The target is 5'-deoxynucleotidase, and its sequence, which may be one domain of the protein, reads: MDYKVFIEFLNKIEKLKCNTRHSWTSSGRRESVAEHSWRLAVMAMLCADEYPDLDINKLIKMCLIHDIGEAVTGDVPSFWKNEEHEKDEAKAIEELLSTLPKDTKDEFARLFAEMNDLATDEAKLFKALDNMEAVLSHNEADISTWIPMEYEENLVYGQNNCEWSDWTRGLREQLKKDSIEKLKHPSQSPKGDSSPVGRALDSGLYCEKMI
The binder from which all the changes begin is a minibinder with the sequence: GAEDYSPEDRAVVRRAAQKAVRETVEIVRSGLVPEWYIRMNMRAIDGLGRYGALTDEEVEAQLAIVRREMAKQ

Here is the predicted structure of the unmutated complex.
Amino acid sequence: MDYKVFIEFLNKIEKLKCNTRHSWTSSGRRESVAEHSWRLAVMAMLCADEYPDLDINKLIKMCLIHDIGEAVTGDVPSFWKNEEHEKDEAKAIEELLSTLPKDTKDEFARLFAEMNDLATDEAKLFKALDNMEAVLSHNEADISTWIPMEYEENLVYGQNNCEWSDWTRGLREQLKKDSIEKLKHPSQSPKGDSSPVGRALDSGLYCEKMI
Amino acid sequence: GAEDYSPEDRAVVRRAAQKAVRETVEIVRSGLVPEWYIRMNMRAIDGLGRYGALTDEEVEAQLAIVRREMAKQ
């Protein structure tokens, strides 16, 4: 691959480190899109022995690349996504891939097609893990960061996608139990909870009016 | 289903729904937050009934509180 083509692609996806999600680390900062994709890939590695017949290397590649379109569009929380946003993301992915050599472009395009089709067990496992990484992340954040919508979502989000396998169903159930346990305990922040209006403004204005 | 939630877990979820409603009412009263955000919070509360964590009656009681406050606008 030409060095300029290599660096140019990396320059474009650098935005995944800059663009944040509606999730906070335990240290109190917003999580980046890149951090989500990295930990999702680690989750795929950790569950490899539960799925000895799957192509785990393909699954890890899916995890690492699935959100590269968000380098262009930014992150839109799942409860916000509509058909127009999905079209914009698909165009962003197509544009990013168009800069790559044919063999690399074709490999990425096949991975995206497989993830979107959701027909193979690798794609189904990817989707289940992707949903569960989000719930795990919210369980790790201080409860004062939870908005009202997340009280429901952290209990049920991704549950349908996790039903395809006994192992993913079991992990999703454990995450629900951890969410319920978190709801039993007050915030550990020394200053207590932040304002509900302030959190709503940060979430709504950030998603709707991203620069 | 609904029977998968212990009485203790249902009580926890009920308190979380009540907190979500109190926060949503404060958001409505502020006049600063777009209505679509308020409606998404109401959908989340409704989802707790759909997945059996709360009864339909409990969900309706919580949503009625938000609707009453919205009607004051």
């Amino acid at each position: 691959m030409d060095y300029k083509v290599f660096i140019e692609f990396l320059n474009k996806i650098e935005k995944l480190k800059c663009n944040t999600r509606h999730s906070w680390t335990s240290s109190g900062r917003r999580e980046s899109v890149a951090e989500h994709s990295w930990r999702l890939a680690v989750m795929a590695m950790l569950c490899a022995d539960e799925y000895p017949d799957l192509d785990i290397n393909k699954l890890i590649k899916m995890c690492l690349i699935h959100d590269i379109g968000e380098a262009v569009t930014g992150d839109v929380p799942s409860f916000w996504k509509n058909e127009e946003h999905e079209k914009d993301e698909a165009k962003a992915i197509e544009e990013l891939l168009s800069t790559l050599p044919k063999d690399t472009k074709d490999e990425f395009a096949r991975l995206f097609a497989e993830m979107n089709d959701l027909a193979t067990d690798e794609a189904k496992l990817f989707k289940a893990l992707d949903n569960m990484e989000a719930v795990l992340s919210h369980n790790e954040a201080d409860i004062s960061t939870w908005i009202p919508m997340e009280y429901e979502e952290n209990l049920v989000y991704g549950q349908n996608n996790c039903e395809w396998s006994d192992w993913t169903r079991g992990l999703r159930e454990q995450l629900k139990k951890d969410s319920i346990e978190k709801l039993k305990h007050p915030s550990q922040s020394p200053k207590g909870d932040s304002s509900p209006v302030g959190r709503a403004l940060d979430s709504g204005l950030y998603c709707e009016k991203m620069i | 289903g609904a029977e998968d939630y212990s009485p203790e877990d249902r009580a926890v979820v009920r308190r979380a729904a009540q907190k979500a409603v109190r926060e949503t009412v404060e958001i409505v009263r502020s006049g600063l937050v777009p209505e679509w955000y308020i409606r998404m919070n109401m959908r989340a509360i409704d989802g707790l009934g759909r997945y059996g964590a709360l009864t339909d009656e409990e969900v309706e009681a919580q949503l009625a509180i938000v609707r009453r406050e919205m009607a004051k606008q």
The structures described here are predicted, and a computational model scores their interfaces to give every change in binding; nothing has been measured.

The first candidate carries E23→W + M40→W, one mutation in helix 1 and one in helix 2. If both were made, binding of this binder to the target would probably be badly compromised. In the parent sequence, E23 hydrogen-bonds to the target's Y151, lies against its P196 and forms a salt bridge with its R199, while M40 rests on the target's F79 and M149. With two tryptophans in place, the model finds no placement it trusts, so no new contacts can be read. Tryptophan has no charge to offer R199, which may account for part of the loss, but the two mutations are not separated. The parent sequence stays as it was.

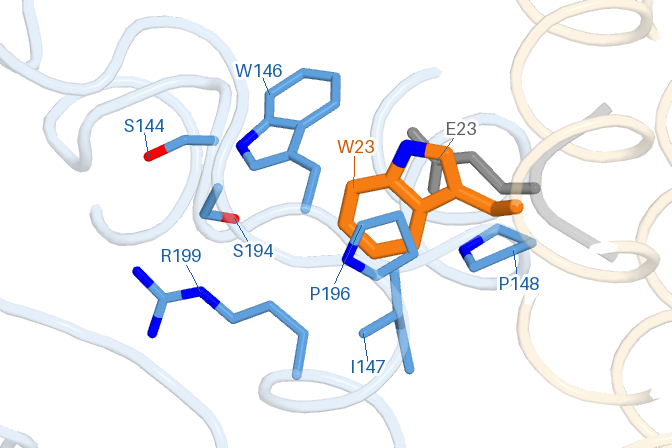
Close-up of E23→W, with the old side chain in gray, the new one in orange and the target's residues, among them P148, P196 and R199, in blue. Only one of the repeated predictions is pictured each time, with dashes for its possible hydrogen bonds; some don't hold up in repeat predictions, and the text doesn't count them.

The second candidate combines E23→P in helix 1 with P34→A in the loop that leads to helix 2. Predicted affinity for the E23→P + P34→A variant goes down, and by a large amount. E23 again gives up its contacts with the target's Y151, P196 and R199, whereas P34 has little to lose, since it only grazes the target's E208. The predicted complex no longer has a dependable arrangement. Proline is uncharged and fits poorly within a helix, so the change at E23 is the likelier source of the damage, though this remains an inference. The parent sequence is kept.

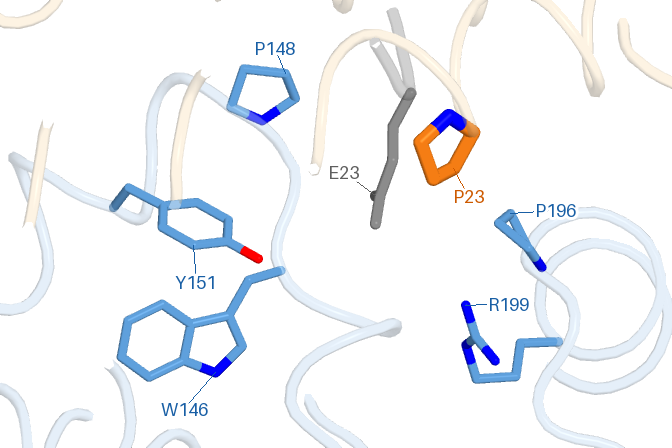
Close-up of E23→P, with the target's W146, P148, Y151, P196 and R199.

The third candidate, V59→I + A64→E, alters helix 3. Assuming the binder acquires V59→I + A64→E, the complex with the target is expected to be more stable, by a clear but not dramatic step. Neither position has a steady contact with the target before or after. The differences appear elsewhere: the binder's Y5 now also reaches the target's K176 and E23 rests on Y151, while A20 lets go of P148 and N41 loses its hydrogen bond to the backbone of M149. This mixed exchange does not explain the gain. Both mutations are carried forward into the parent sequence.

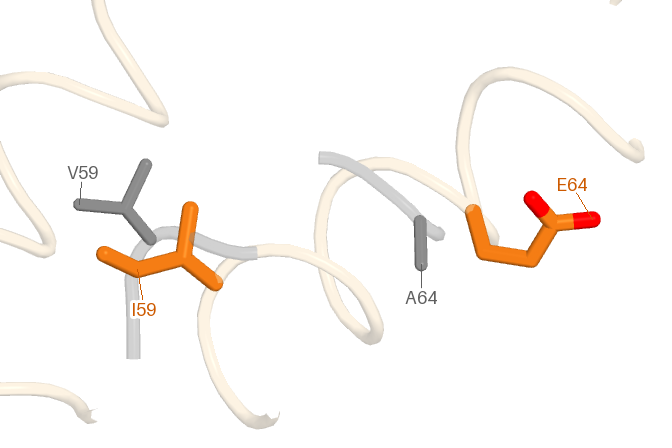
Close-up of V59→I and A64→E in helix 3, where no target residue is close enough to be drawn.

The fourth candidate brings together I27→M in helix 1 and L48→V in helix 2. I27→M + L48→V yields a binder that, compared to the parent sequence, is predicted to grip the target far less firmly. I27 sits on the target's P196 and V197, and L48 on its Y151 and E152. All four side chains, old and new, are nonpolar, so what changes is chiefly size and shape, and the fit at one or both positions may suffer. Since the variant has no reliable predicted pose, the model cannot show which. Neither mutation is retained.

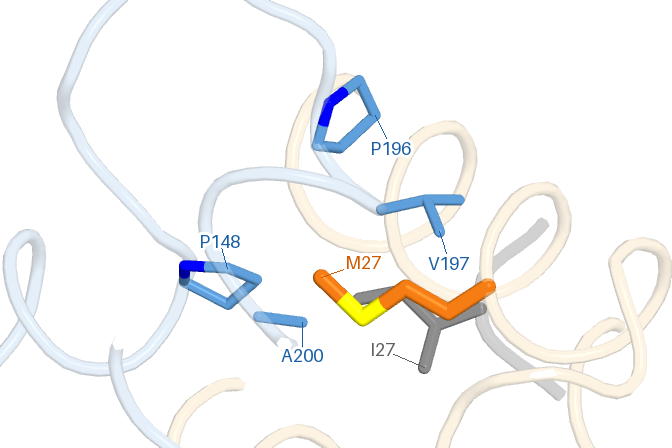
Close-up of I27→M, with the target's P148, P196, V197 and A200.

The fifth candidate makes two conservative exchanges near the start of the binder, E3→D in the leading loop and D9→N in helix 1. The thing to know about E3→D + D9→N is that it is predicted to leave the interaction with the target about as it was. Residue 3 has no steady contact in either form, and residue 9 lies against the target's I180 both as D and as N. Asparagine is almost the same size as aspartate, which plausibly lets it keep that contact. The binder's Y51 also comes to rest on the target's K176, without visible benefit. The parent sequence is unchanged.

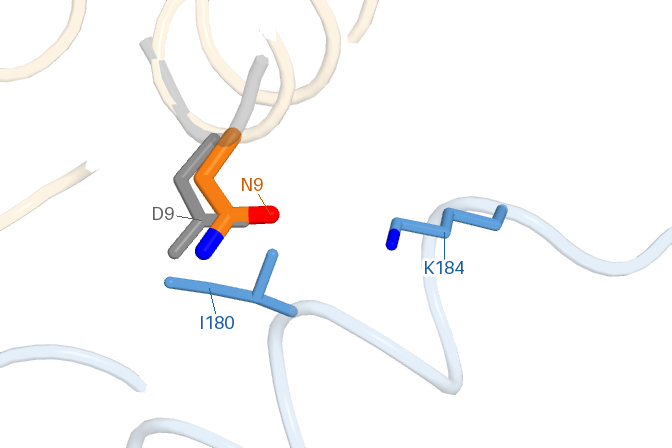
Close-up of D9→N, with the target's I180 and K184.

The sixth candidate places both of its mutations in helix 1: V13→L + Q18→E. Judged against the parent sequence, V13→L + Q18→E is predicted to confer much improved binding to the target. Residue 13 touches the target's L155 before and after, and leucine, being larger than valine, can offer that residue more nonpolar surface. This may contribute to the gain. Residue 18 makes no steady contact in either form. Elsewhere, the binder's Y51 acquires a hydrogen bond to the target's E152 and also lies against it. The mutations are not tested apart, so the credit stays shared, and both enter the parent sequence.

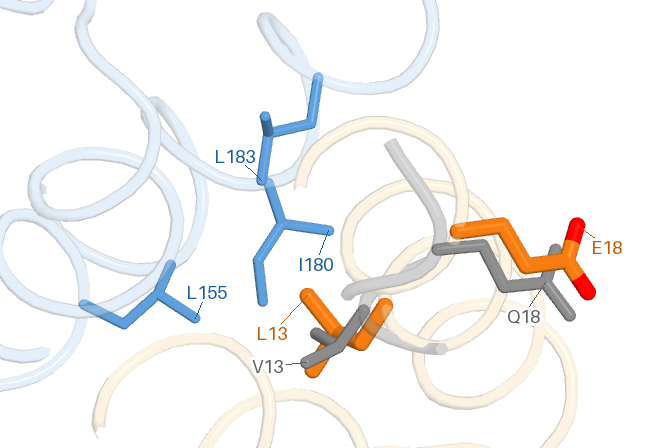
Close-up of V13→L and Q18→E, with the target's L155, I180 and L183.

The seventh candidate carries A20→F + E23→R, one turn apart in helix 1. If these mutations were made, binding of this binder to the target would probably be severely compromised. In the parent sequence the small A20 sits against the target's Y151, and E23 holds both Y151 and P196 while pairing with the positive charge of R199. Arginine at position 23 would set like charge against like at R199, a probable reason for the loss, although the bulk of F20 may matter as well. The model reaches no trustworthy pose, and the parent sequence stands.

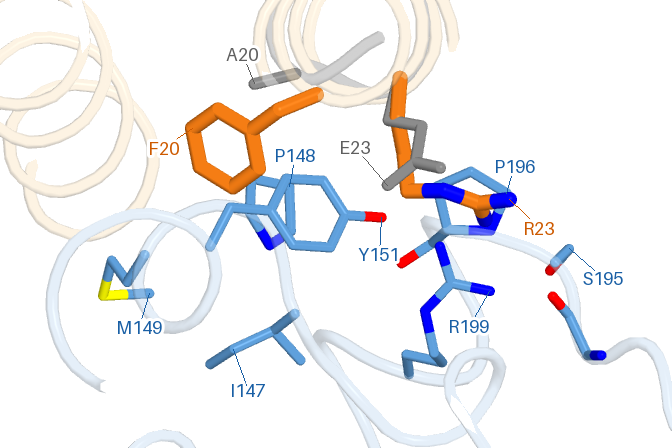
Close-up of E23→R and A20→F, with the variant laid onto the earlier design's pose and the target's P148, Y151, P196 and R199 among the residues drawn.

The eighth candidate pairs R10→Q in helix 1 with Y51→P in helix 2. Predicted affinity for the R10→Q + Y51→P variant goes down sharply. R10 has no steady contact with the target, but Y51 hydrogen-bonds to the target's E152 and covers E152, L155 and V156. Proline has neither the aromatic ring nor the hydroxyl group of tyrosine, so it probably cannot replace these contacts. The evidence points towards position 51 without isolating it, because the variant's pose is too uncertain to read. Both mutations are dropped.

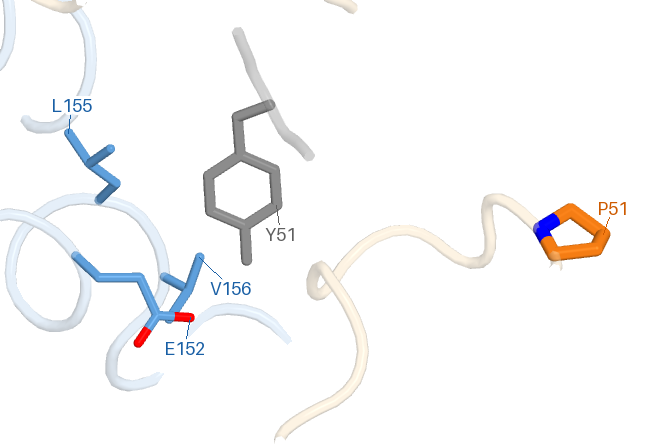
Close-up of Y51→P, with the variant laid onto the earlier design's pose and the target's E152, L155 and V156.

The ninth candidate returns to two positions in helix 1 with D9→A + L13→M. Assuming the binder acquires both, the complex with the target is expected to be much less stable. D9 lies on the target's I180 and L13 on its L155. Alanine is smaller than aspartate and probably covers less of I180, whereas the asparagine tried earlier at this position keeps the size and the contact. Methionine at position 13 is nonpolar like leucine, but its own effect cannot be separated. No confident arrangement emerges, and the parent sequence keeps D9 and L13.

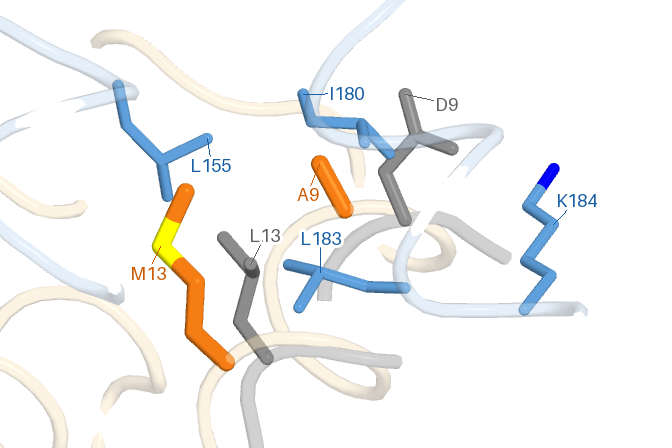
Close-up of L13→M and D9→A, with the target's L155, I180, L183 and K184.

The tenth candidate joins V28→A in helix 1 to R39→E in helix 2. V28→A + R39→E yields a binder that, compared to the parent sequence, is predicted to grip the target more firmly, by a plain margin. Neither residue has a steady contact with the target in either form. Around them, the binder's I27 gains the target's P148 and N41 hydrogen-bonds to the backbone of M149, while V33 loosens from A200. These shifts accompany the improvement but do not show how the two mutations cause it. Both are carried forward.

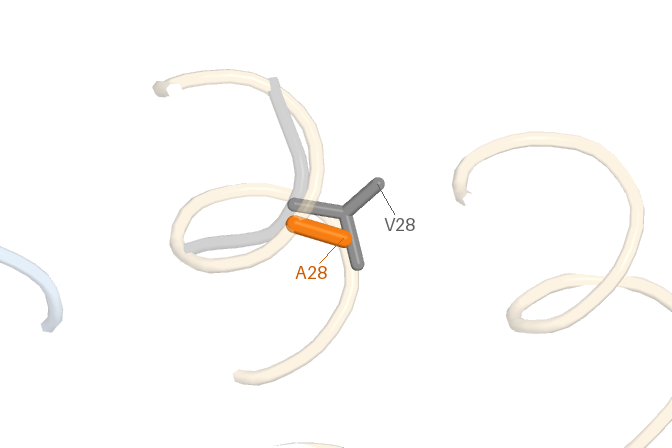
Close-up of V28→A in helix 1, where no target residue is close enough to be drawn.

The eleventh candidate introduces a charge at each of two nonpolar positions, V12→D in helix 1 and L48→K in helix 2. The thing to know about V12→D + L48→K is that it is predicted to weaken the interaction with the target severely. V12 packs between the target's I180, L183 and K184, and L48 rests on its Y151 and E152. An aspartate facing I180 and L183 would put a charge against nonpolar side chains, which is a likely cost, though the share due to K48 is unknown. The predicted interface cannot be resolved with confidence, and the parent sequence remains.

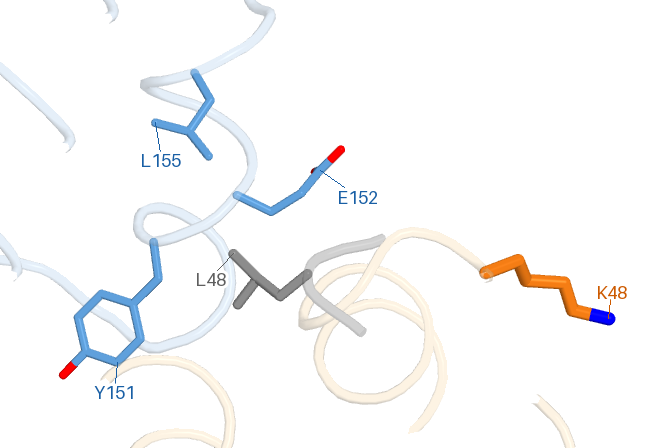
Close-up of L48→K, with the variant laid onto the earlier design's pose and the target's Y151, E152 and L155.

The twelfth candidate carries Y5→H in the leading loop and V12→L in helix 1. Judged against the parent sequence, Y5→H + V12→L is predicted to confer greatly diminished binding to the target. Here the new contacts can be read. H5 has only a marginal hold on the target's K176 and I180, where Y5 rests firmly, and L12 keeps L183 and K184 but loses I180. The smaller ring of histidine probably covers less surface. Nearby, D9 loses its salt bridge with K184, L13 its contact with L155 and A20 its contact with Y151; a new hydrogen bond from K19 to Y151 does not compensate. The parent sequence is retained.

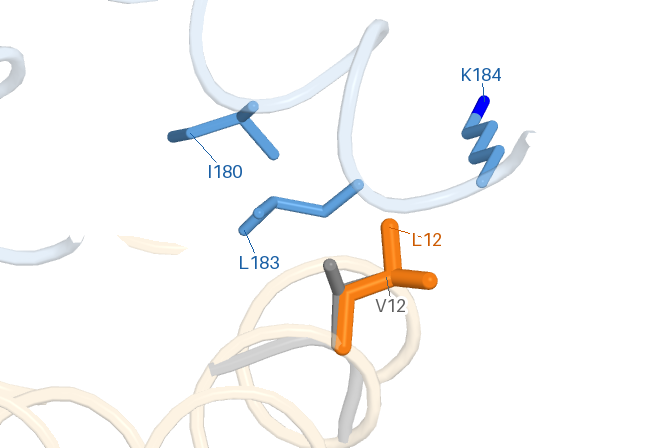
Close-up of V12→L, with the target's I180, L183 and K184.

The thirteenth candidate combines E23→R in helix 1 with L48→F in helix 2. If both mutations were made, binding of this binder to the target would probably be strongly compromised. E23 again loses its salt bridge with the target's R199 and its hydrogen bond to Y151, and the arginine that replaces it would probably repel R199. L48, which lies on the target's Y151 and E152, becomes a larger aromatic residue whose separate effect is not known. Once more the binder has no dependable predicted position, and neither mutation is kept.

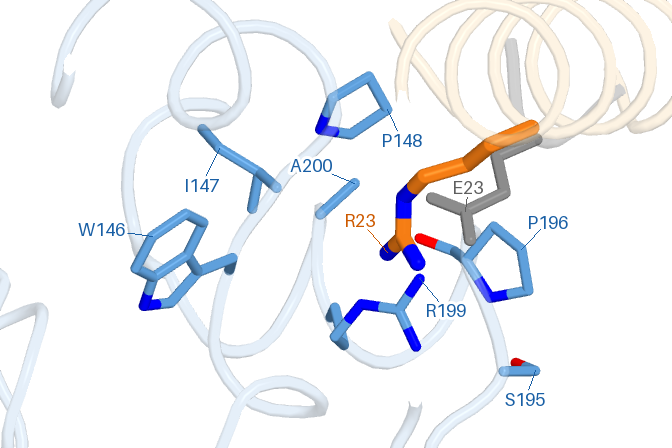
Close-up of E23→R, with the variant laid onto the earlier design's pose and the target's P148, P196 and R199 among the residues drawn.

The fourteenth candidate exchanges polarity in both directions, with L13→E in helix 1 and N41→I in helix 2. Predicted affinity for the L13→E + N41→I variant goes down by a large amount. L13 meets the nonpolar L155 of the target, a poor partner for a charged glutamate. N41 touches the target's P148 and uses its side chain to hydrogen-bond to the backbone of M149, which isoleucine cannot do. Either loss could contribute, and the model offers no reliable pose to decide between them. The parent sequence is unchanged.

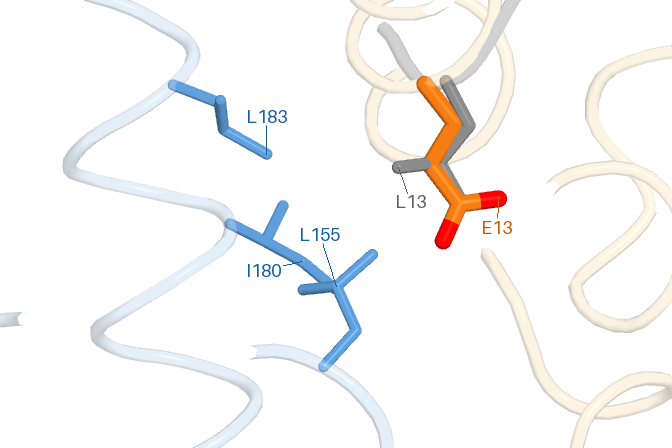
Close-up of L13→E, with the target's L155, I180 and L183.

The fifteenth candidate enlarges two nonpolar residues, V33→I in the loop after helix 1 and A44→L in helix 2. Assuming the binder acquires V33→I + A44→L, the complex with the target is expected to be far less stable. The contacts alone would suggest otherwise: I33 settles on the target's A200 and L201, where V33 only skims A200, and L44 keeps M149 and adds E152. K19 also gains a hydrogen bond to Y151 and a salt bridge with D193. The listed contacts therefore do not explain the loss; crowding from the added bulk is possible but not shown. The mutations are set aside.

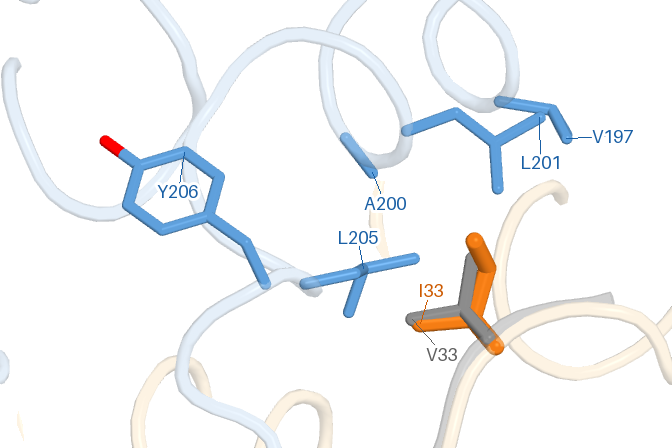
Close-up of V33→I, with the target's V197, A200, L201, L205 and Y206.

The best design overall is thus the parent sequence left by the tenth candidate, which carries V13→L, Q18→E, V28→A, R39→E, V59→I and A64→E and is predicted to bind far better than the starting binder: GAEDYSPEDRAVLRRAAEKAVRETVEIARSGLVPEWYIEMNMRAIDGLGRYGALTDEEIEAQLEIVRREMAKQ

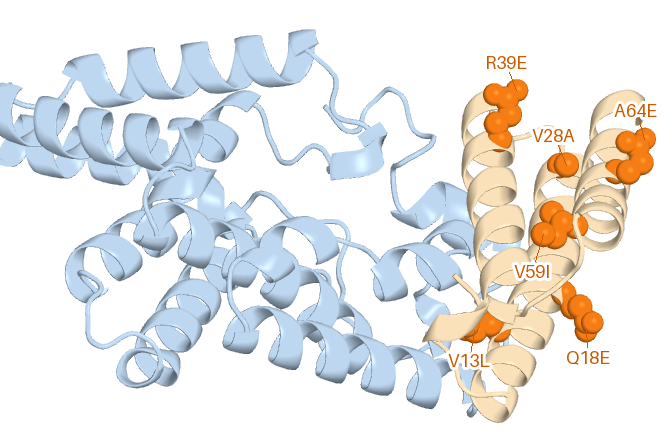
The whole final complex, with the target in pale blue, the binder in pale orange and the side chains that differ from the start as orange spheres.

For this target, the predictions favor a binder that lays helices 1 and 2 across a largely nonpolar surface and adds a few well-placed polar contacts. At the start of helix 1, Y5 and V12 cover the target's I180, and V12 also meets L183 and K184; the replacements tried there, H5, D12 and L12, all appear in much weaker candidates. Position 9 tolerates asparagine in place of aspartate, but the smaller alanine appears in a failing pair. Position 13 seems to want leucine against L155, since the pairs with methionine or glutamate fare far worse.

Position 23 gives the most consistent lesson. Glutamate there reaches the target's Y151, P196 and R199, and the candidates with tryptophan, proline or arginine all lose heavily, arginine in two different pairings. An acidic side chain facing R199 is therefore favored, even though a partner mutation is present each time.

In helix 2, nonpolar residues such as W36 and M40 cover the target's F79, W80 and M149, while Y51 combines its ring with a hydrogen bond to E152. L48 appears best left as leucine, as valine, lysine and phenylalanine all occur in much weaker variants. N41 can bond to the backbone of M149, although one improved candidate lacks that bond, so it looks helpful rather than indispensable.

The predictions advise against charge on the nonpolar patches, proline within the contacting helices, and added bulk at A20, V33 or A44 on the strength of extra contacts alone. Finally, every improved pair places a glutamate at a position without steady target contact, 18, 39 or 64. Its contribution is never isolated, so this is a pattern to test rather than a rule.